Scientist: The binder covers a mostly helical surface of a PRD domain-containing protein from Bacillaceae, where hydrophobic side chains lie among polar and charged ones.

The target is MDASLKERIDLLHNTNQINDDIFHRLPDIFEKVEKFLDVKLTEENAGSFASHISVALQRISEKKAVTEIAAELETVIEKNPDFYQYAKQLLSENSGDVDINAEAAFITLYFCLLTGRENE

The starting minibinder, our first reference, is MVRLLLLLNAMVLEILITIVKVVKENGGKAADVIERMFRNHKRNLKAVMARVKKGIKEDPKNKKKYKKIYKDLKKIEKRRKEVKSEFESLL

Predicted starting complex, target first:
């Protein structure tokens, strides 16, 4: 894991934005994302993504997942079904019966930004 | 897309605001990390604002939509500056 990304995740943990389970899972989650997208995650390109997915996992664990998918975001997931399906897999590991579809849609948008697809 | 980027930047700012509140209430040593988070957000937000300003000039059919998005981006910028000032007062 990038050292500055680790510092960011440490801060989220130390300020109680994410629980211990999520904190310990994030390195593996980031490694999976790097392999799936064939990118290196750094503070520069992925700082906002790292904060977002960490807090999204916390919302899911608290049964407070966002549920609304804006029309423009529906277009993004329709154009990128592979990203959307993988985002749902990542978020579902501890989701129980929580509806994670909207959270996964936002993660799909980050995958587009990380890979440069948003320019198409 | 720019409306989605507006939404992402708003959501990420809320995370940063919450961190600053916790540091204010409970104390903490994270100034360098929090400053980096503010710099990253500022850079990302300015990129979206520049893209919207280009849209105002080059896509007059959607000028009203772009102007509304720009106004909302300026509100996010103002809020970021306010929270950053609050954070700096803790140092």
């Amino acid at each position: 894991m990038d050292a500055s990304l680790k510092e960011r995740i440490d801060l989220l943990h130390n300020t109680n934005q994410i629980n211990d389970d999520i904190f310990h899972r994030l390195p593996d989650i980031f490694e999976k994302v790097e392999k799936f997208l064939d990118v290196k995650l750094t503070e520069e390109n992925a700082g906002s993504f790292a904060s977002h997915i960490s807090v999204a996992l916390q919302r899911i664990s608290e049964k407070k997942a966002v549920t609304e998918i804006a029309a423009e975001l529906e277009t993004v997931i329709e154009k990128n079904p592979d990203f959307y399906q993988y985002a749902k897999q990542l978020l579902s590991e501890n989701s129980g019966d929580v509806d994670i579809n909207a959270e996964a849609a936002f993660i799909t948008l980050y995958f587009c930004l990380l890979t440069g697809r948003e320019n198409e | 897309m720019v409306r989605l980027l507006l939404l992402l930047n708003a959501m990420v700012l809320e995370i940063l605001i919450t961190i600053v509140k916790v540091v204010k209430e409970n104390g903490g040593k994270a100034a360098d990390v929090i400053e980096r988070m503010f710099r990253n957000h500022k850079r990302n937000l300015k990129a979206v604002m520049a893209r919207v300003k280009k849209g105002i000039k080059e896509d007059p059919k959607n000028k009203k939509k772009y102007k509304k998005i720009y106004k909302d981006l300026k509100k996010i910028e103002k809020r970021r500056k306010e929270v950053k000032s609050e954070f700096e007062s803790l140092l």

Colleague: Its first helix lies across target residues including Phe106, Leu109, Val55 and Leu11, while its second reaches Glu7, Glu43 and Ser48. All structures and outcomes here are model predictions, untested by experiment.

Scientist: Does K61E improve predicted binding?

Colleague: No, it's about the same. This binder loop position makes no steady target contact as lysine or glutamate, which probably explains why reversing its charge matters so little.

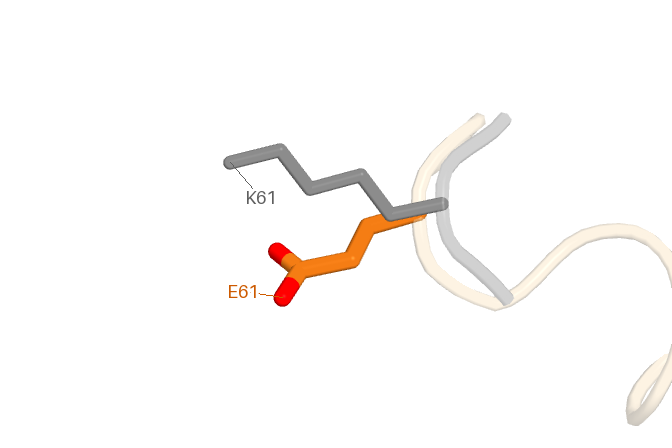
K61E, with no target residue close enough to draw; close-ups show the old side chain in gray, the new in orange and target residues in blue. Throughout, dashed lines are the polar contacts of just the one model drawn; the text goes by what most predictions agree on, which may be fewer bonds.

Scientist: Is the N40E candidate predicted to bind worse than the reference?

Colleague: No, it's equivalent. In the binder's second helix, Asn40 hydrogen-bonds to target Glu43. Glutamate instead forms a salt bridge with target Arg8, rests against Gly47 and hydrogen-bonds to Ser48. Binder Leu7 and Val12 lose their contacts, so gains and losses may cancel.

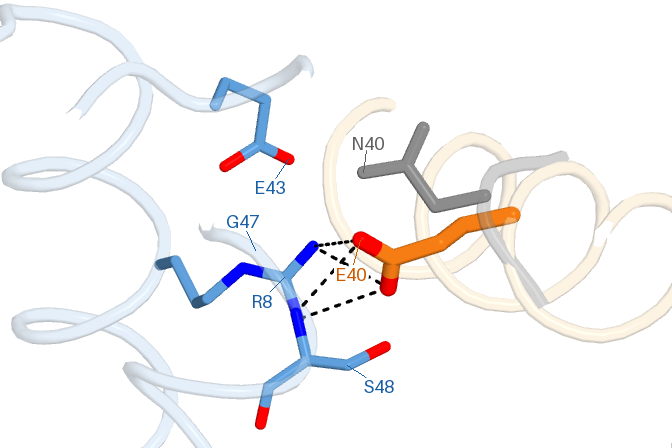
N40E with target Arg8, Glu43, Gly47 and Ser48.

Scientist: Say we put in I19K. Gain, loss or no real change?

Colleague: A large predicted loss. Ile19, in the binder's first helix, nestles against target Leu11 and Leu12. With lysine, the model cannot place the binder reliably, plausibly because burying a charge against leucines is costly.

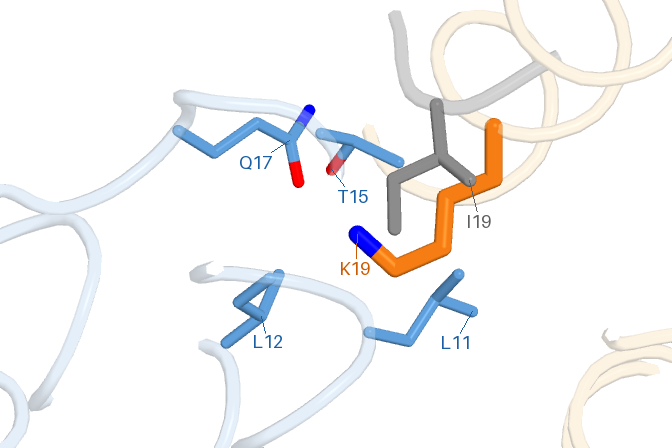
I19K with target Leu11, Leu12, Thr15 and Gln17.

Scientist: Is L8P likely to hurt the interaction?

Colleague: Yes, it likely does. Binder Leu8 meets target Phe106, Leu109 and Tyr110. Proline keeps those contacts, though binder Met1 leaves target Leu109. Proline lacks a backbone hydrogen-bond donor, so it may strain the first helix.

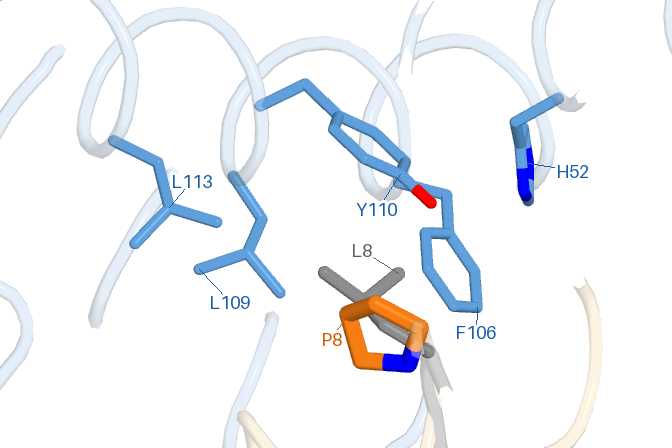
L8P with target His52, Phe106, Leu109, Tyr110 and Leu113.

Scientist: Does L8F make a better binder?

Colleague: No, a far worse one by prediction. Of leucine's target partners, phenylalanine keeps only Tyr110, and binder Leu7, Val12 and Ile19 also lose contacts. The ring may be too bulky to let the helix settle.

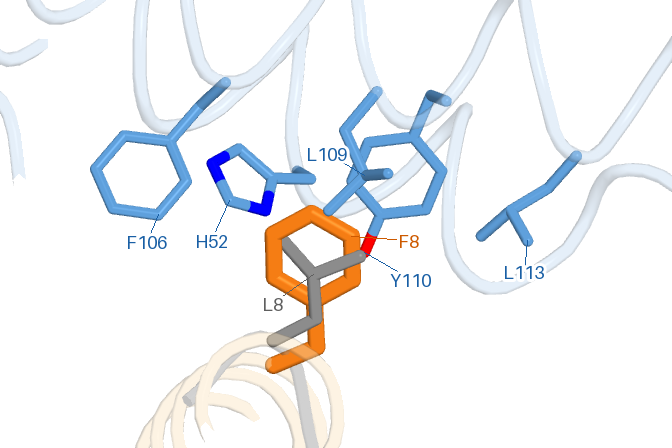
L8F with target His52, Phe106, Leu109, Tyr110 and Leu113.

Scientist: Is L7I worse than the reference?

Colleague: No, predicted binding is comparable. Either side chain at this first-helix position leans on target Phe106, so similar hydrophobic bulk seems sufficient. Binder Ala30 loses touch with target Leu11 at no evident cost.

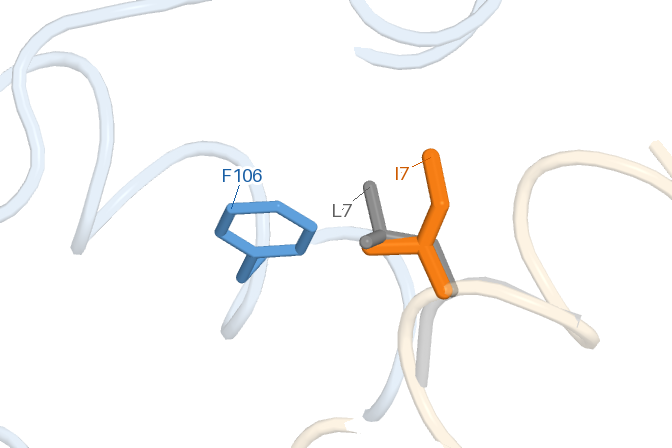
L7I with target Phe106.

Scientist: Suppose we make L8A. Which way does binding move?

Colleague: It's a predicted gain, and this becomes the reference. Alanine keeps target Phe106 but gives up Leu109 and Tyr110, so the contacts alone don't explain it. Considering proline and phenylalanine too, I infer a tight site that suits a small, helix-friendly residue.

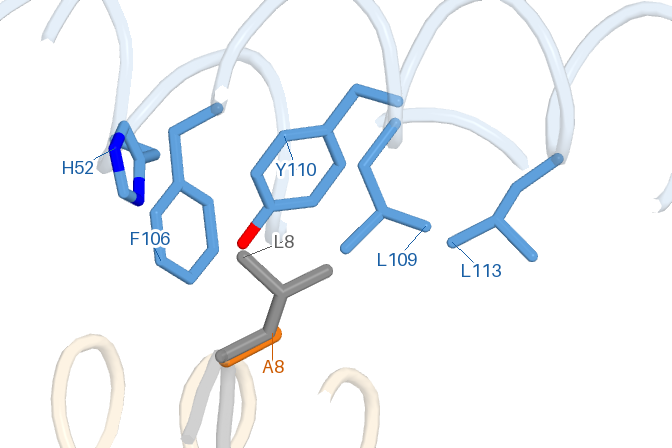
L8A with target His52, Phe106, Leu109, Tyr110 and Leu113.

Scientist: Would T18Y harm the interaction?

Colleague: Yes, the predicted harm is large. Thr18, on the binder's first helix, sits against target Gln17. With tyrosine, no dependable bound arrangement emerges; perhaps the ring has no room there.

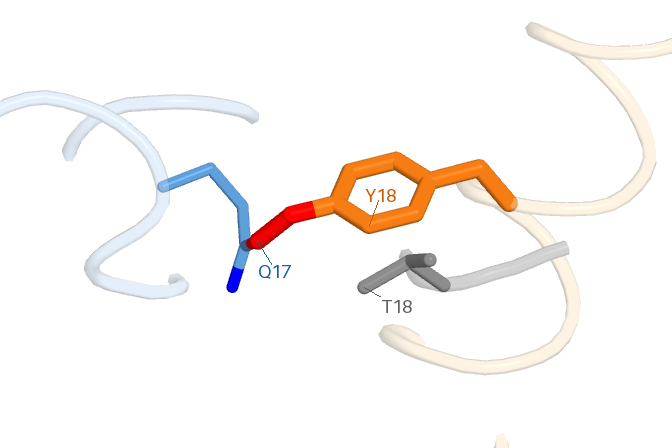
T18Y with target Gln17.

Scientist: Does N44Y strengthen binding?

Colleague: No, it's expected to weaken it. Asn44, on the binder's second helix, hydrogen-bonds to target Ser48. Tyrosine only grazes Ser48 and Leu113, apparently too little to replace that bond.

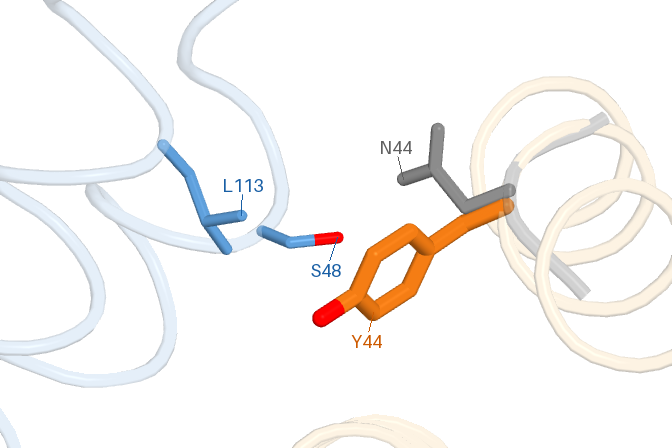
N44Y with target Ser48 and Leu113.

Scientist: Does the I15E candidate fall below the reference?

Colleague: Yes, far below in predicted binding. Ile15, midway along the binder's first helix, covers target Ser51 and Val55. Glutamate leaves the binder's placement uncertain, probably because a carboxylate would shed water there without finding a compensating charge.

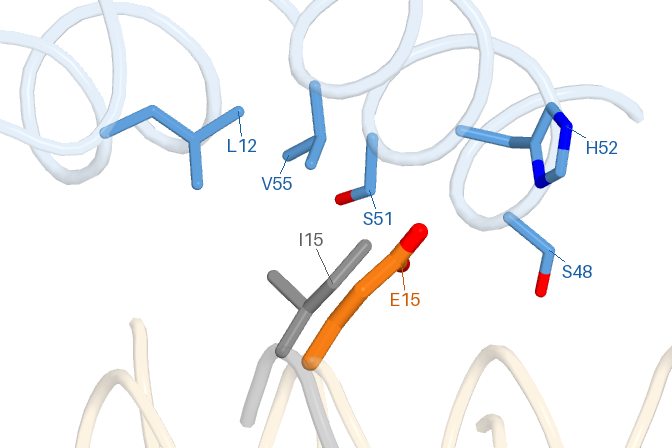
I15E with target Leu12, Ser48, Ser51, His52 and Val55.

Scientist: With V22G, is there a gain, a loss or neither?

Colleague: A predicted loss. Val22, late in the binder's first helix, touches target Thr15, whereas glycine makes no lasting contact. Binder Ala30 also leaves target Leu11. The missing side chain and glycine's tendency to loosen helices could both contribute.

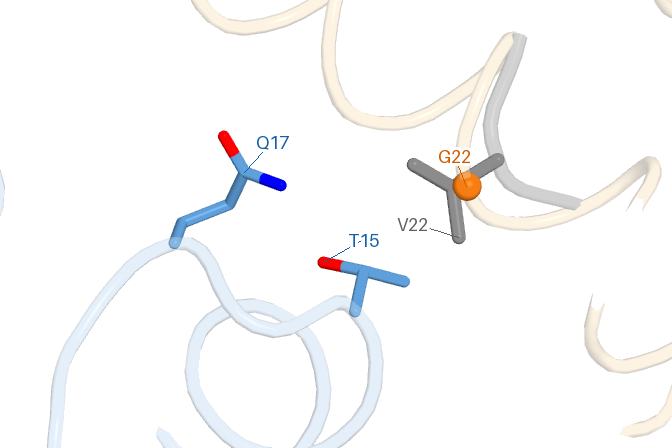
V22G with target Thr15 and Gln17.

Scientist: Is I34V likely to hurt?

Colleague: Yes, and the predicted drop is large. Ile34, in the binder's second helix, presses on target Leu11, which the shorter valine scarcely reaches. A salt bridge between binder Arg3 and target Glu72 also disappears. That is a big effect for one carbon, suggesting the reach to Leu11 matters.

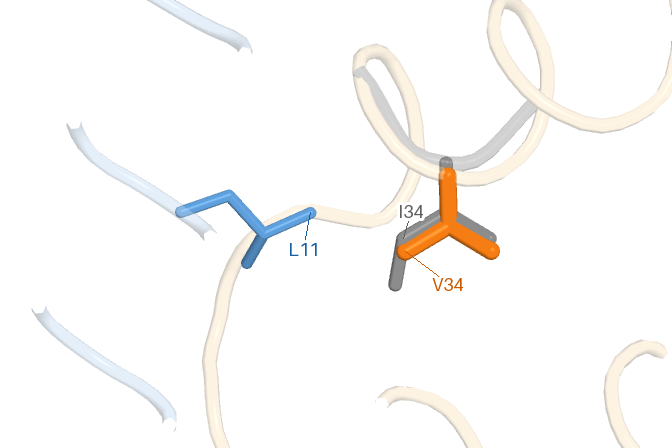
I34V with target Leu11.

Scientist: Does N44A give a better binder?

Colleague: No, a worse one in the model. Alanine cannot make asparagine's hydrogen bond to target Ser48 and has no stable contact. Both larger and smaller replacements lose that bond and fare worse, which points to its value.

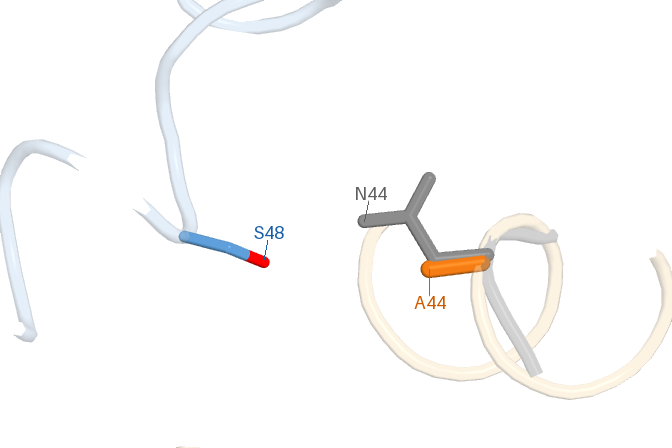
N44A with target Ser48.

Scientist: Is I19V weaker than the reference?

Colleague: No, it's predicted to be equivalent. Valine loses target Leu12 but retains Leu11. Set beside lysine, this suggests binder position 19 needs hydrophobic character more than exact length.

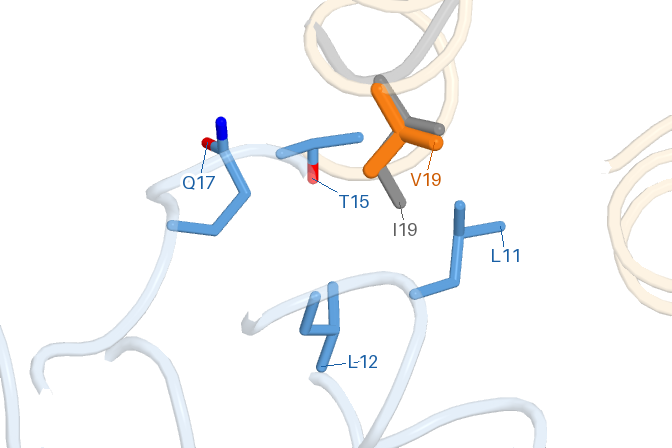
I19V with target Leu11, Leu12, Thr15 and Gln17.

Scientist: Say we introduce M1Y. What happens to binding?

Colleague: A loss is predicted. At the binder's N-terminus, methionine contacts target Leu109 and Glu118. Tyrosine keeps Leu109 and trades Glu118 for Asn119 and Glu120, while binder Arg51 gains a salt bridge to target Glu120. These contacts don't explain the decline.

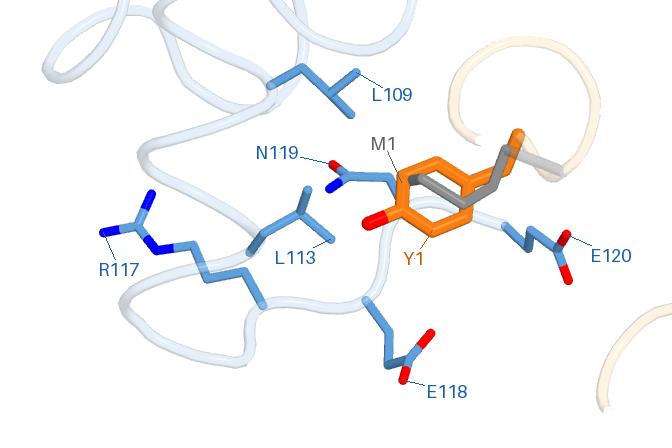
M1Y with target Leu109, Leu113, Arg117, Glu118, Asn119 and Glu120.

Scientist: Is V22D likely to damage the interaction?

Colleague: No, it should help, according to the prediction, and it becomes the reference alongside L8A. Aspartate keeps valine's contact with target Thr15 and adds a hydrogen bond to Asn16. Binder Lys29 gains a bond to the backbone of target Asn14, although some contacts go, including binder Arg3's salt bridge. This polar edge seems to reward a side chain that can hydrogen-bond, something neither valine nor glycine offers.

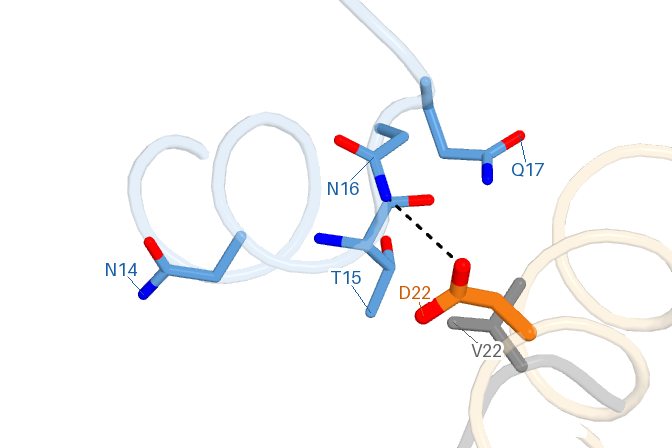
V22D with target Asn14, Thr15, Asn16 and Gln17.

Scientist: Does V12N improve binding?

Colleague: No, the prediction is about level. Val12, in the binder's first helix, rests on target Ser48. Asparagine stays there and adds hydrogen bonds to the Ser48 backbone and Tyr110, while binder Lys29 loses its bond to target Asn14. The new bonds may only repay that loss and the cost of removing water from an amide.

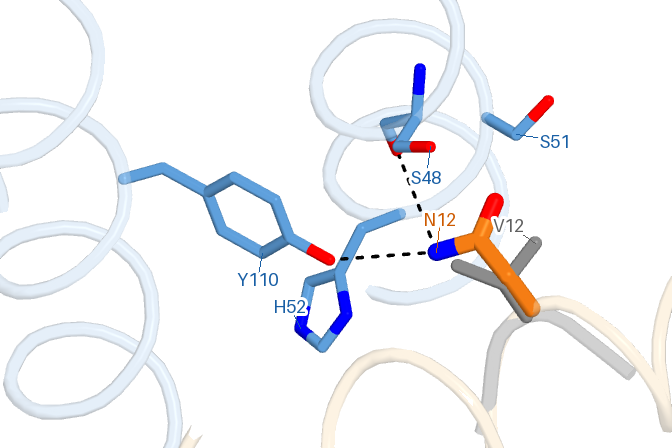
V12N with target Ser48, Ser51, His52 and Tyr110.

Scientist: Is N40E worse when added to the current reference?

Colleague: No, predicted binding is again equivalent. Asparagine's hydrogen bond to target Glu43 gives way to a salt bridge with Arg8, contact with Gly47 and a hydrogen bond to Ser48. The new carboxylate also sits near Glu43, where repulsion may offset the attraction.

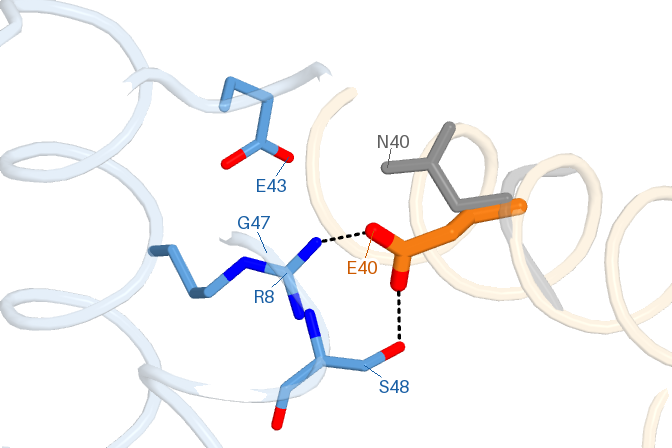
N40E with target Arg8, Glu43, Gly47 and Ser48.

Scientist: Which design comes out best overall?

Colleague: The one carrying L8A/V22D, which has a confidently modelled interface and is predicted to bind far better than the start.

Its sequence is MVRLLLLANAMVLEILITIVKDVKENGGKAADVIERMFRNHKRNLKAVMARVKKGIKEDPKNKKKYKKIYKDLKKIEKRRKEVKSEFESLL

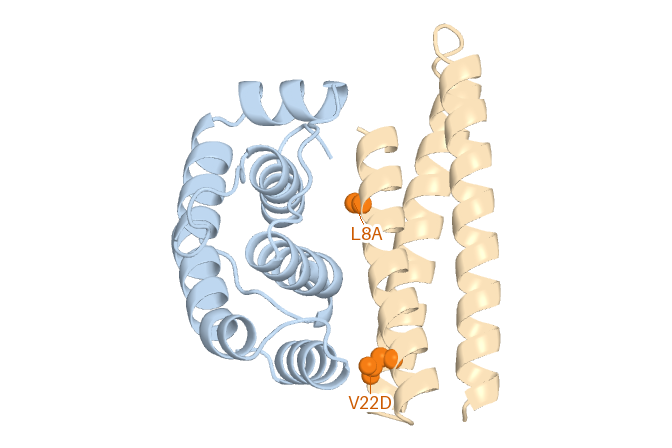
The final complex, with the target pale blue, the binder pale orange and the side chains changed from the start as orange spheres.

Scientist: So what does this target want from a binder?

Colleague: The predictions favor hydrophobic side chains at binder positions 15, facing target Val55, and 19 and 34, facing target Leu11. Isoleucine suits each, and valine serves at 19 but not at 34. Near target Phe106, they favor alanine at binder position 8, with leucine or isoleucine at 7.

Among polar contacts, they favor binder Asp22 bonding to target Asn16 and binder Asn44 bonding to target Ser48. Binder positions 12, 40 and 61 tolerate the changes tried, without benefit. In the binder, they disfavor lysine at 19, glutamate at 15, proline at 8, glycine at 22, alanine at 44, and aromatic replacements at 1, 8, 18 and 44.